# Mutating an antibody Fv against a HicA family toxin

The target was a bacterial addiction module toxin of the HicA family.

Target sequence: MSPRLRRLSGREVVRALGSFGFVVISIRGSHARMRRVLPEGSEQNLTIPLHRELDVGTLAAIYRQASQFVPPEQLKPIFYHR

Starting Fv, numbered sequentially along each chain: VH: QVQLVQSGAEVKKPGASVKVSCKASGYTFTYYAMEWVRQAPRQGLEWMGEIVIEENIIRLNQKFKDRVTMTRDTSTSTVYMELSSLRSEDTAVYYCARATWLGLLDYWGQGTLVTVSS VL: DIVMTQTPLSLSVTPGQPASISCRSSQSVLGGFDITYLYWYLHKPGQPPQLLIYEGSNRYSGVPDRFSGSGSGTDFTLKISRVEAEDVGVYYCMQDFSDNPTFGGGTKVEIK

Structure prediction before any mutation:
């Protein structure tokens, strides 16, 4: 039985990614650019749509992009129901 | 320096329509949403809807869904709210307010009194 | 719709004394990641409403520190530690958790 994606707003995704060290560095209209700087100085960037409810495809795409930077075992409980 | 200037007071008959404008200045118009809130005499505040300026995404209070149209003109930095099929219960002051991505209504227009009388 | 119930309906306060306003929501306004979708606005006579508090407890920029918000879930309080003449007006709580944001009925604060 596949886990279901949670219903999340862009604001909620931004808050959740903040727990992994991403900070908002700019806002343009309906999108936030987030950045995390690793101890060795490298930068990781994400762009998050700020809609009140993100559709399933958008959430899945954000999850895939964020999983390049955050281990999936930490990220999955944020995006998916248990 | 952020300013929202609304069109002037209107007197309408039942069944007519009213279109209220809200001209924004002092900020990047397309980076924010605009919301509409009204207050009837001796009543509290009532949310009417919002328009996300850049994407033209509109969300409306279901109470008004069939009667409210929200539009914007990015060339003049102006938002419009049109309420049709007016009733006496629609007599109110109508406010536009800028909404941040945190849902903050941080700057408000001066309000537009719409009076509906037979 | 989420019903927001404010108490009291009005307050008459001696200048310099504290005031406290209660707001109760008919269901929780706590969203994911501990975001509280609760706001306080002040509507002074002859002016548009102004934002005071967001996320239940955060003061908006420029709001004096005599204003504080607290609470969680369904039960929220706005406190004014020392009421001043400029604080006169109607205070509204507002939820933005549901698809249809709603305001409380308002609490009128006046000086006696």
């Amino acid at each position: 039985m596949s886990p279901r994606l949670r219903r999340l707003s862009g604001r909620e995704v931004v808050r959740a990614l903040g727990s992994f060290g991403f900070v908002v560095i700019s806002i343009r209209g309906s999108h936030a650019r987030m950045r995390r700087v690793l101890p060795e100085g490298s930068e990781q960037n994400l762009t998050i749509p700020l809609h009140r409810e993100l559709d399933v495809g958008t959430l899945a795409a954000i999850y895939r992009q964020a999983s390049q930077f955050v281990p999936p075992e930490q990220l999955k409980p944020i995006f998916y129901h248990r | 320096q952020v300013q929202l200037v609304q069109s002037g007071a209107e007197v309408k008959k039942p069944g007519a329509s009213v279109k209220v404008s809200c001209k924004a200045s002092g900020y990047t118009f397309t980076y924010y949403a605009m919301e509409w809130v009204r207050q009837a005499p001796r009543q509290g505040l009532e949310w009417m809807g919002e328009i996300v300026i850049e994407e033209n995404i509109i969300r409306l209070n279901q109470k008004f869904k069939d009667r409210v149209t929200m539009t914007r003109d990015t060339s003049t930095s102006t938002v419009y709210m049109e309420l049709s099929s007016l009733r006496s219960e629609d007599t109110a002051v109508y406010y536009c307010a800028r909404a941040t991505w945190l849902g903050l209504l941080d700057y408000w227009g001066q309000g537009t009194l719409v009076t509906v009388s037979s | 719709d989420i019903v927001m119930t404010q108490t009291p309906l009005s307050l008459s306060v001696t200048p310099g004394q504290p005031a406290s306003i209660s707001c109760r929501s008919s269901q929780s306004v706590l969203g994911g990641f501990d975001i509280t979708y609760l706001y306080w606005y002040l509507h002074k006579p002859g002016q548009p409403p102004q934002l005071l508090i967001y996320e239940g407890s955060n003061r908006y920029s420029g709001v004096p520190d005599r204003f504080s918000g607290s609470g969680s879930g369904t039960d929220f309080t706005l406190k004014i530690s020392r009421v001043e003449a400029e604080d006169v007006g109607v205070y509204y709580c507002m939820q933005d958790f549901s698809d249809n944001p709603t305001f409380g009925g308002g609490t009128k604060v006046e000086i006696k």

All structures and binding effects were computed rather than measured.

Step 1. VH R59->Q replaced a CDR-H2 arginine that lay against target R52 despite their like charges. The mutation compromised predicted affinity, and the starting design remained the baseline. No reliable binding pose emerged, so contacts could not explain the loss.

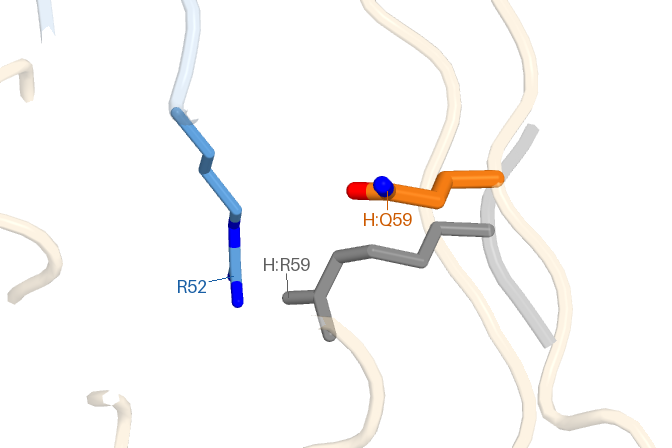
VH R59->Q beside target R52, with the old side chain in gray, the new one in orange and the target in blue. Only one of the repeated predictions is pictured each time, with dashes for its possible hydrogen bonds; the text follows the consensus of the predictions, so the two can differ.

Step 2. VL G32->A added a methyl group to a CDR-L1 residue whose backbone hydrogen-bonded to E12 in a target helix. With it, the Fv was predicted to bind more tightly and became the baseline. Alanine kept the bond and also rested against E12, while VL F33 reached target R6 and VL E55 lost packing against target R11. The methyl probably improved the fit or steadied the loop.

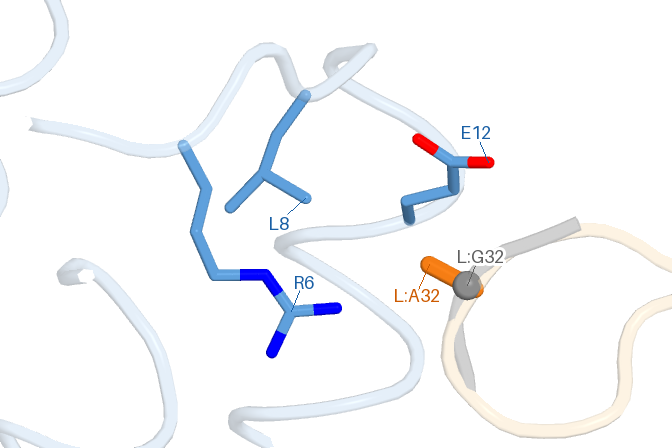
VL G32->A with target R6, L8 and E12.

Step 3. VH E54->Y replaced a CDR-H2 glutamate that hydrogen-bonded to the backbone of target S30. It left the modelled hold about as it was and was not kept. Tyrosine leaned on target G29, and VH Y31 and W101 gained contacts with target I27 and V24, respectively, perhaps offsetting the lost bond.

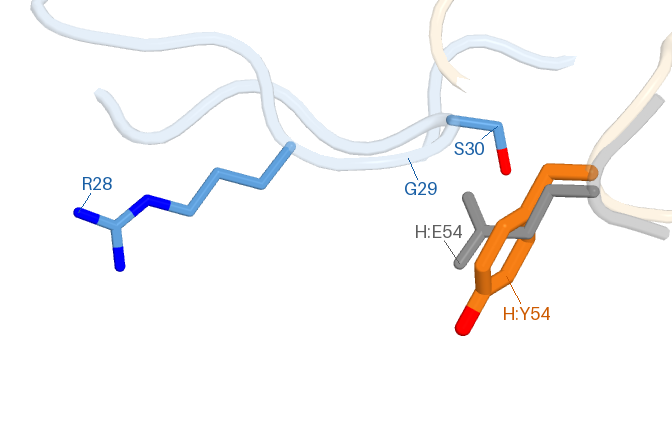
VH E54->Y with target R28, G29 and S30.

Step 4. VL F33->L exchanged a CDR-L1 ring nestled among target R6, L8, E12, A16 and I78. Predicted affinity was severely compromised, and the baseline stood. No dependable pose was found. Leucine is also hydrophobic, so the ring's size and flat shape probably mattered.

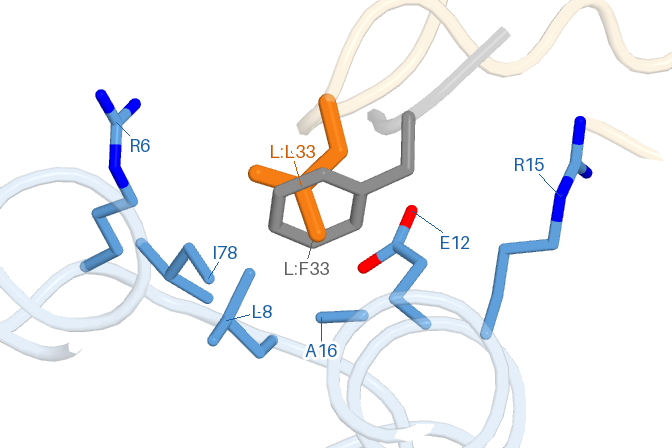
VL F33->L with target R6, L8, E12, R15, A16 and I78.

Step 5. VH E55->T/VL F33->Y replaced a CDR-H2 glutamate hydrogen-bonded to target S30 and added a hydroxyl to that same ring. The Fv was predicted to bind far less tightly, and neither mutation was kept. With two changes and no trustworthy pose, the cause stayed unresolved.

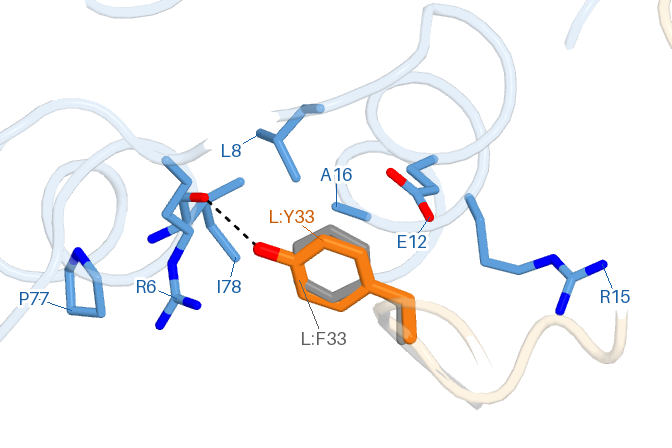
VL F33->Y with target R6, L8, E12, R15, A16, P77 and I78.

Step 6. VH E54->D/VL I35->V shortened both the glutamate bonded to the target S30 backbone and a CDR-L1 isoleucine touching target R11, E12 and R15. The pair left the computed hold tighter and joined the baseline. Aspartate lay against target G29, and valine kept the isoleucine's partners. New hydrogen bonds linked VL Y37 to target S9, and the VL F33 and F97 backbones to target R15 and R52, respectively. Either shortening may have let the loops settle closer.

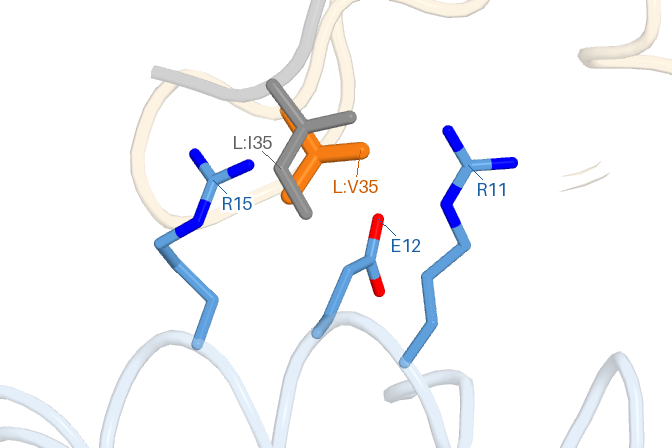
VL I35->V with target R11, E12 and R15.

Step 7. VL E55->L removed a CDR-L2 carboxylate that formed salt bridges with target R11 and R15. Expected affinity fell sharply, leaving the baseline unchanged. The variant could not be placed with confidence, plausibly because leucine offered the two arginines no countercharge.

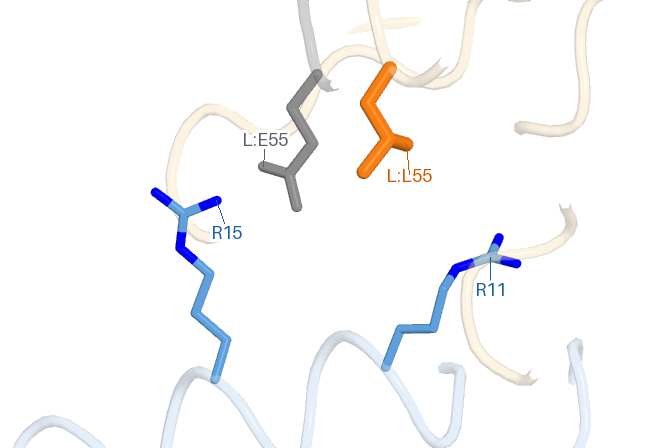
VL E55->L with target R11 and R15.

Step 8. VH Y31->D/VH I57->K changed a CDR-H1 tyrosine that touched and hydrogen-bonded to target R28, and a CDR-H2 isoleucine that grazed target H51. In the model, the Fv appeared to bind more tightly, and both mutations were carried forward. Aspartate still touched R28 and bonded to the target G29 backbone, while VH D54 gained packing and hydrogen bonds at target S30. Lysine made no lasting contact. A small acid may have suited this basic stretch, although neither mutation was tested alone.

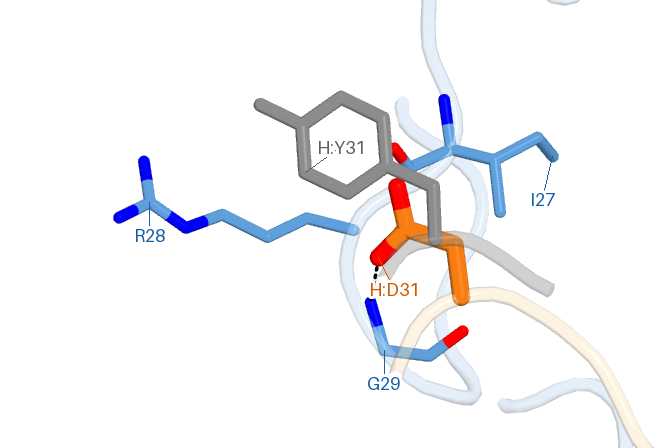
VH Y31->D with target I27, R28 and G29.

Step 9. VH D31->T/VL E55->D replaced the aspartate at target R28 and G29 and shortened the glutamate bridging target R11 and R15. This left the predicted hold looser, so the baseline stayed. Threonine touched only target I27. VL D55 kept both salt bridges, but VH D54 and VH E55 lost hydrogen bonds to target S30 and H51, and VL F33 lost packing on target R15. Either mutation could have shifted the fit.

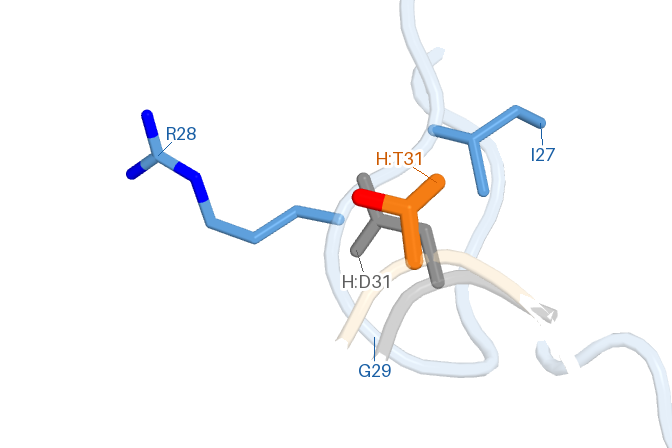
VH D31->T with target I27, R28 and G29.

Step 10. VH R59->E reversed the charge lying against target R52. Computed affinity was compromised, and the mutation was dropped. Glutamate found no steady partner. Target R52 gained a salt bridge to VH E50 but lost one to VL D99, while target R11 traded VL E55 for VL D96. Together with step 1, this suggested that arginine's packing outweighed its repulsion.

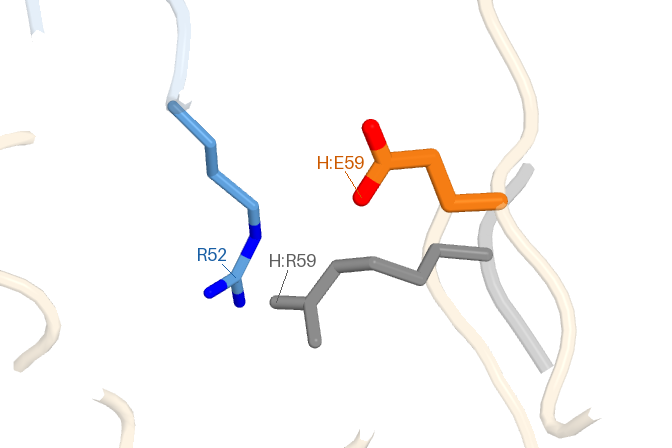
VH R59->E with target R52.

Step 11. VH E55->S shortened a residue that now touched target S30 and hydrogen-bonded to H51. With serine, the Fv was predicted to bind far less tightly than the baseline, which was retained. Serine made no stable contact, probably lacking the reach and charge to engage these two target loops.

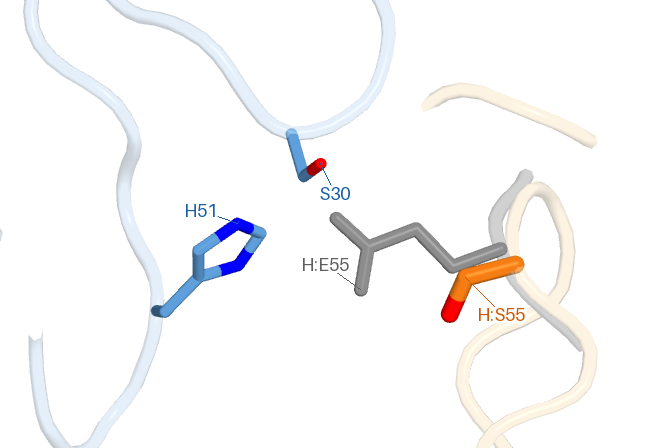
VH E55->S with target S30 and H51.

Step 12. VL F33->N/VL E55->W replaced the ring seated among target L8, A16 and I78 and the acid paired with target R11 and R15. The modelled hold became far looser, and both mutations were discarded. No credible pose emerged, but steps 4 and 7 suggested that losing either the ring or the charge could have sufficed.

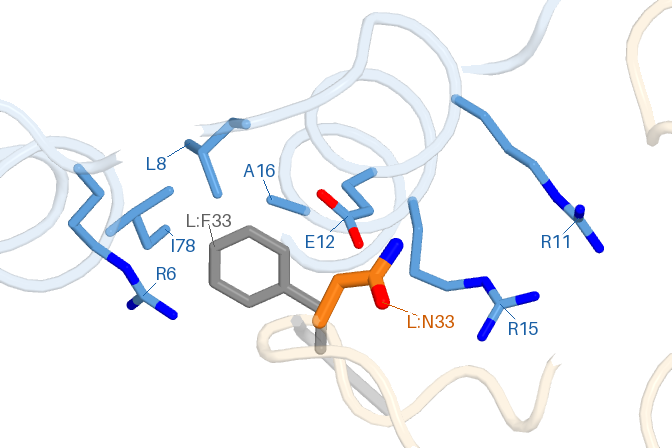
VL F33->N laid onto the baseline pose, with target R6, L8, R11, E12, R15, A16 and I78.

Step 13. VH E55->H/VH W101->L altered the glutamate at target S30 and H51 and a CDR-H3 tryptophan spanning target R11, V14, V24, I27 and L50. Predicted affinity was heavily compromised, and the baseline stood. Histidine touched H51 without the hydrogen bond. Leucine reached only S30 and L50, with VH L102 also meeting L50. Poorer coverage of the hydrophobic patch probably hurt, but losing the glutamate had already been costly alone.

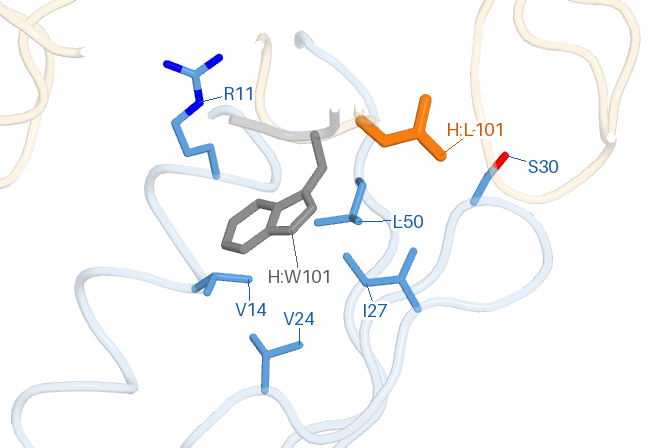
VH W101->L with target R11, V14, V24, I27, S30 and L50.

Step 14. VL P101->N replaced a CDR-L3 proline that had no persistent target contact. The Fv was predicted to bind more tightly and became the baseline. Asparagine had no steady contact either, while VH D54 lost packing on target S30 and VL D96 lost its salt bridge to target R52. The contacts did not explain the gain.

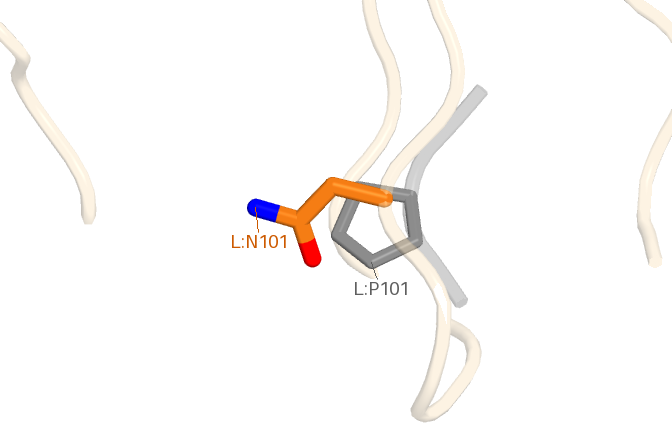
VL P101->N, with no target residue near enough to be drawn.

Step 15. VL Y37->D removed a CDR-L1 tyrosine that hydrogen-bonded to target S9 and E12 and leaned on R11. It left the expected hold far looser and was not kept. Aspartate formed a salt bridge with R11, but both hydrogen bonds vanished, as did some packing elsewhere on target R6, I27 and S30. Charge pairing apparently could not replace tyrosine's reach and bulk.

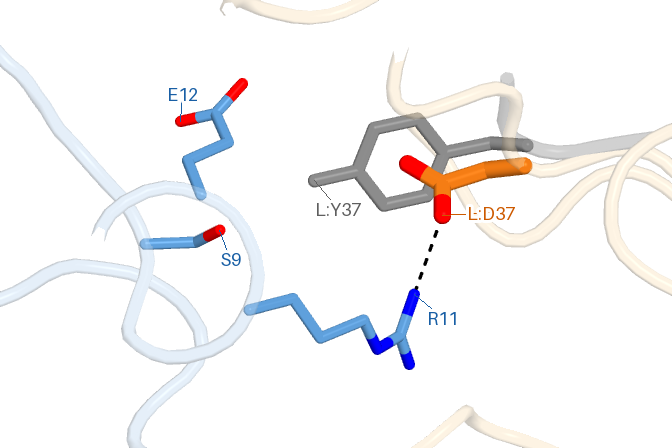
VL Y37->D with target S9, R11 and E12.

Step 16. VH D54->G/VL D96->G stripped the side chains from an aspartate contacting target G29 and S30 and a CDR-L3 aspartate whose backbone bonded to target R52. Modelled affinity was compromised, so the baseline remained. VL G96 preserved the backbone bond, whereas VH G54 disengaged and VH D31 lost touch with target I27. Lost contacts or more flexible loops could have been responsible.

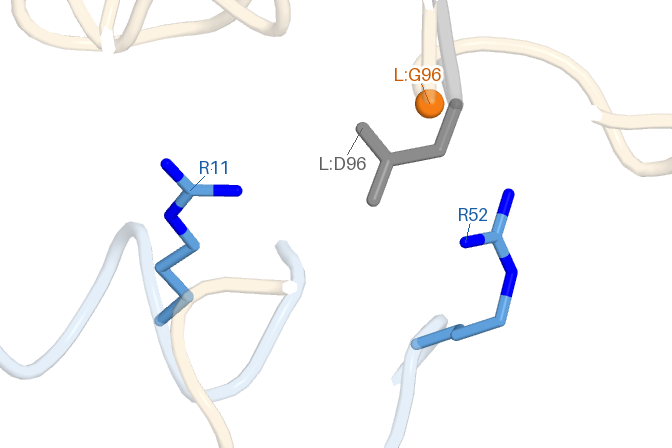
VL D96->G with target R11 and R52.

Step 17. VH D31->L replaced the aspartate that touched target I27 and R28 and bonded to the G29 backbone. The Fv was predicted to bind less tightly, and the mutation was set aside. Leucine retained only the R28 contact, and its inability to form a side-chain hydrogen bond was a likely reason for the loss.

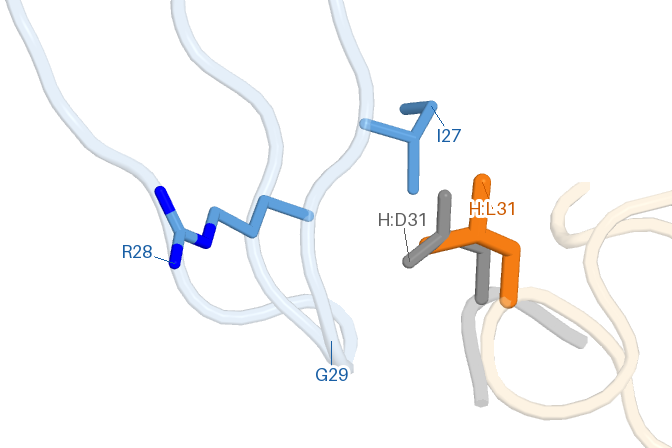
VH D31->L with target I27, R28 and G29.

The best design overall was the baseline from step 14, carrying VH Y31->D/E54->D/I57->K and VL G32->A/I35->V/P101->N. It was predicted to bind far more tightly than the start.

Final sequence: VH: QVQLVQSGAEVKKPGASVKVSCKASGYTFTDYAMEWVRQAPRQGLEWMGEIVIDENKIRLNQKFKDRVTMTRDTSTSTVYMELSSLRSEDTAVYYCARATWLGLLDYWGQGTLVTVSS VL: DIVMTQTPLSLSVTPGQPASISCRSSQSVLGAFDVTYLYWYLHKPGQPPQLLIYEGSNRYSGVPDRFSGSGSGTDFTLKISRVEAEDVGVYYCMQDFSDNNTFGGGTKVEIK

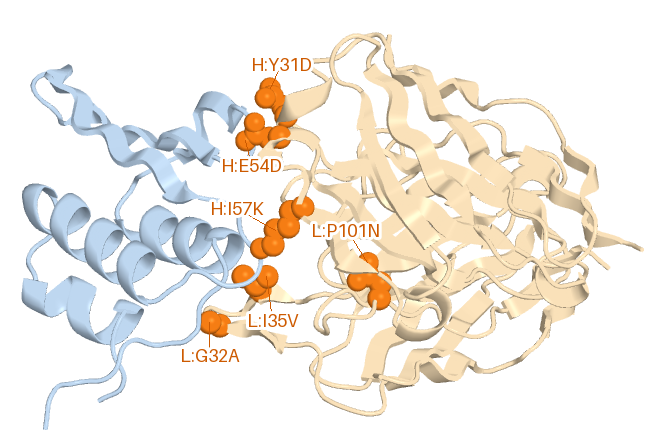
The whole final complex, with the target in pale blue, the Fv in pale orange and the side chains that differ from the start as orange spheres.

Around the target helix bearing R11, E12 and R15, the predictions favored phenylalanine at VL 33, a hydrogen-bonding tyrosine at VL 37 and glutamate at VL 55 to pair with both arginines. Small nonpolar residues fitted alongside, with alanine at VL 32 and valine at VL 35. Along target I27 to S30 and at H51, they favored hydrogen-bonding acids: aspartates at VH 31 and 54 and glutamate at VH 55. Tryptophan at VH 101 covered the hydrophobic patch, although it, like VL 35, was only varied in a pair. Arginine at VH 59 was preferred even beside target R52, as was asparagine over proline at VL 101. The predictions argued against shrinking the aromatic residues at VL 33 and 37, removing either chain's E55, or assuming that an opposite charge would outperform a side chain that already fitted.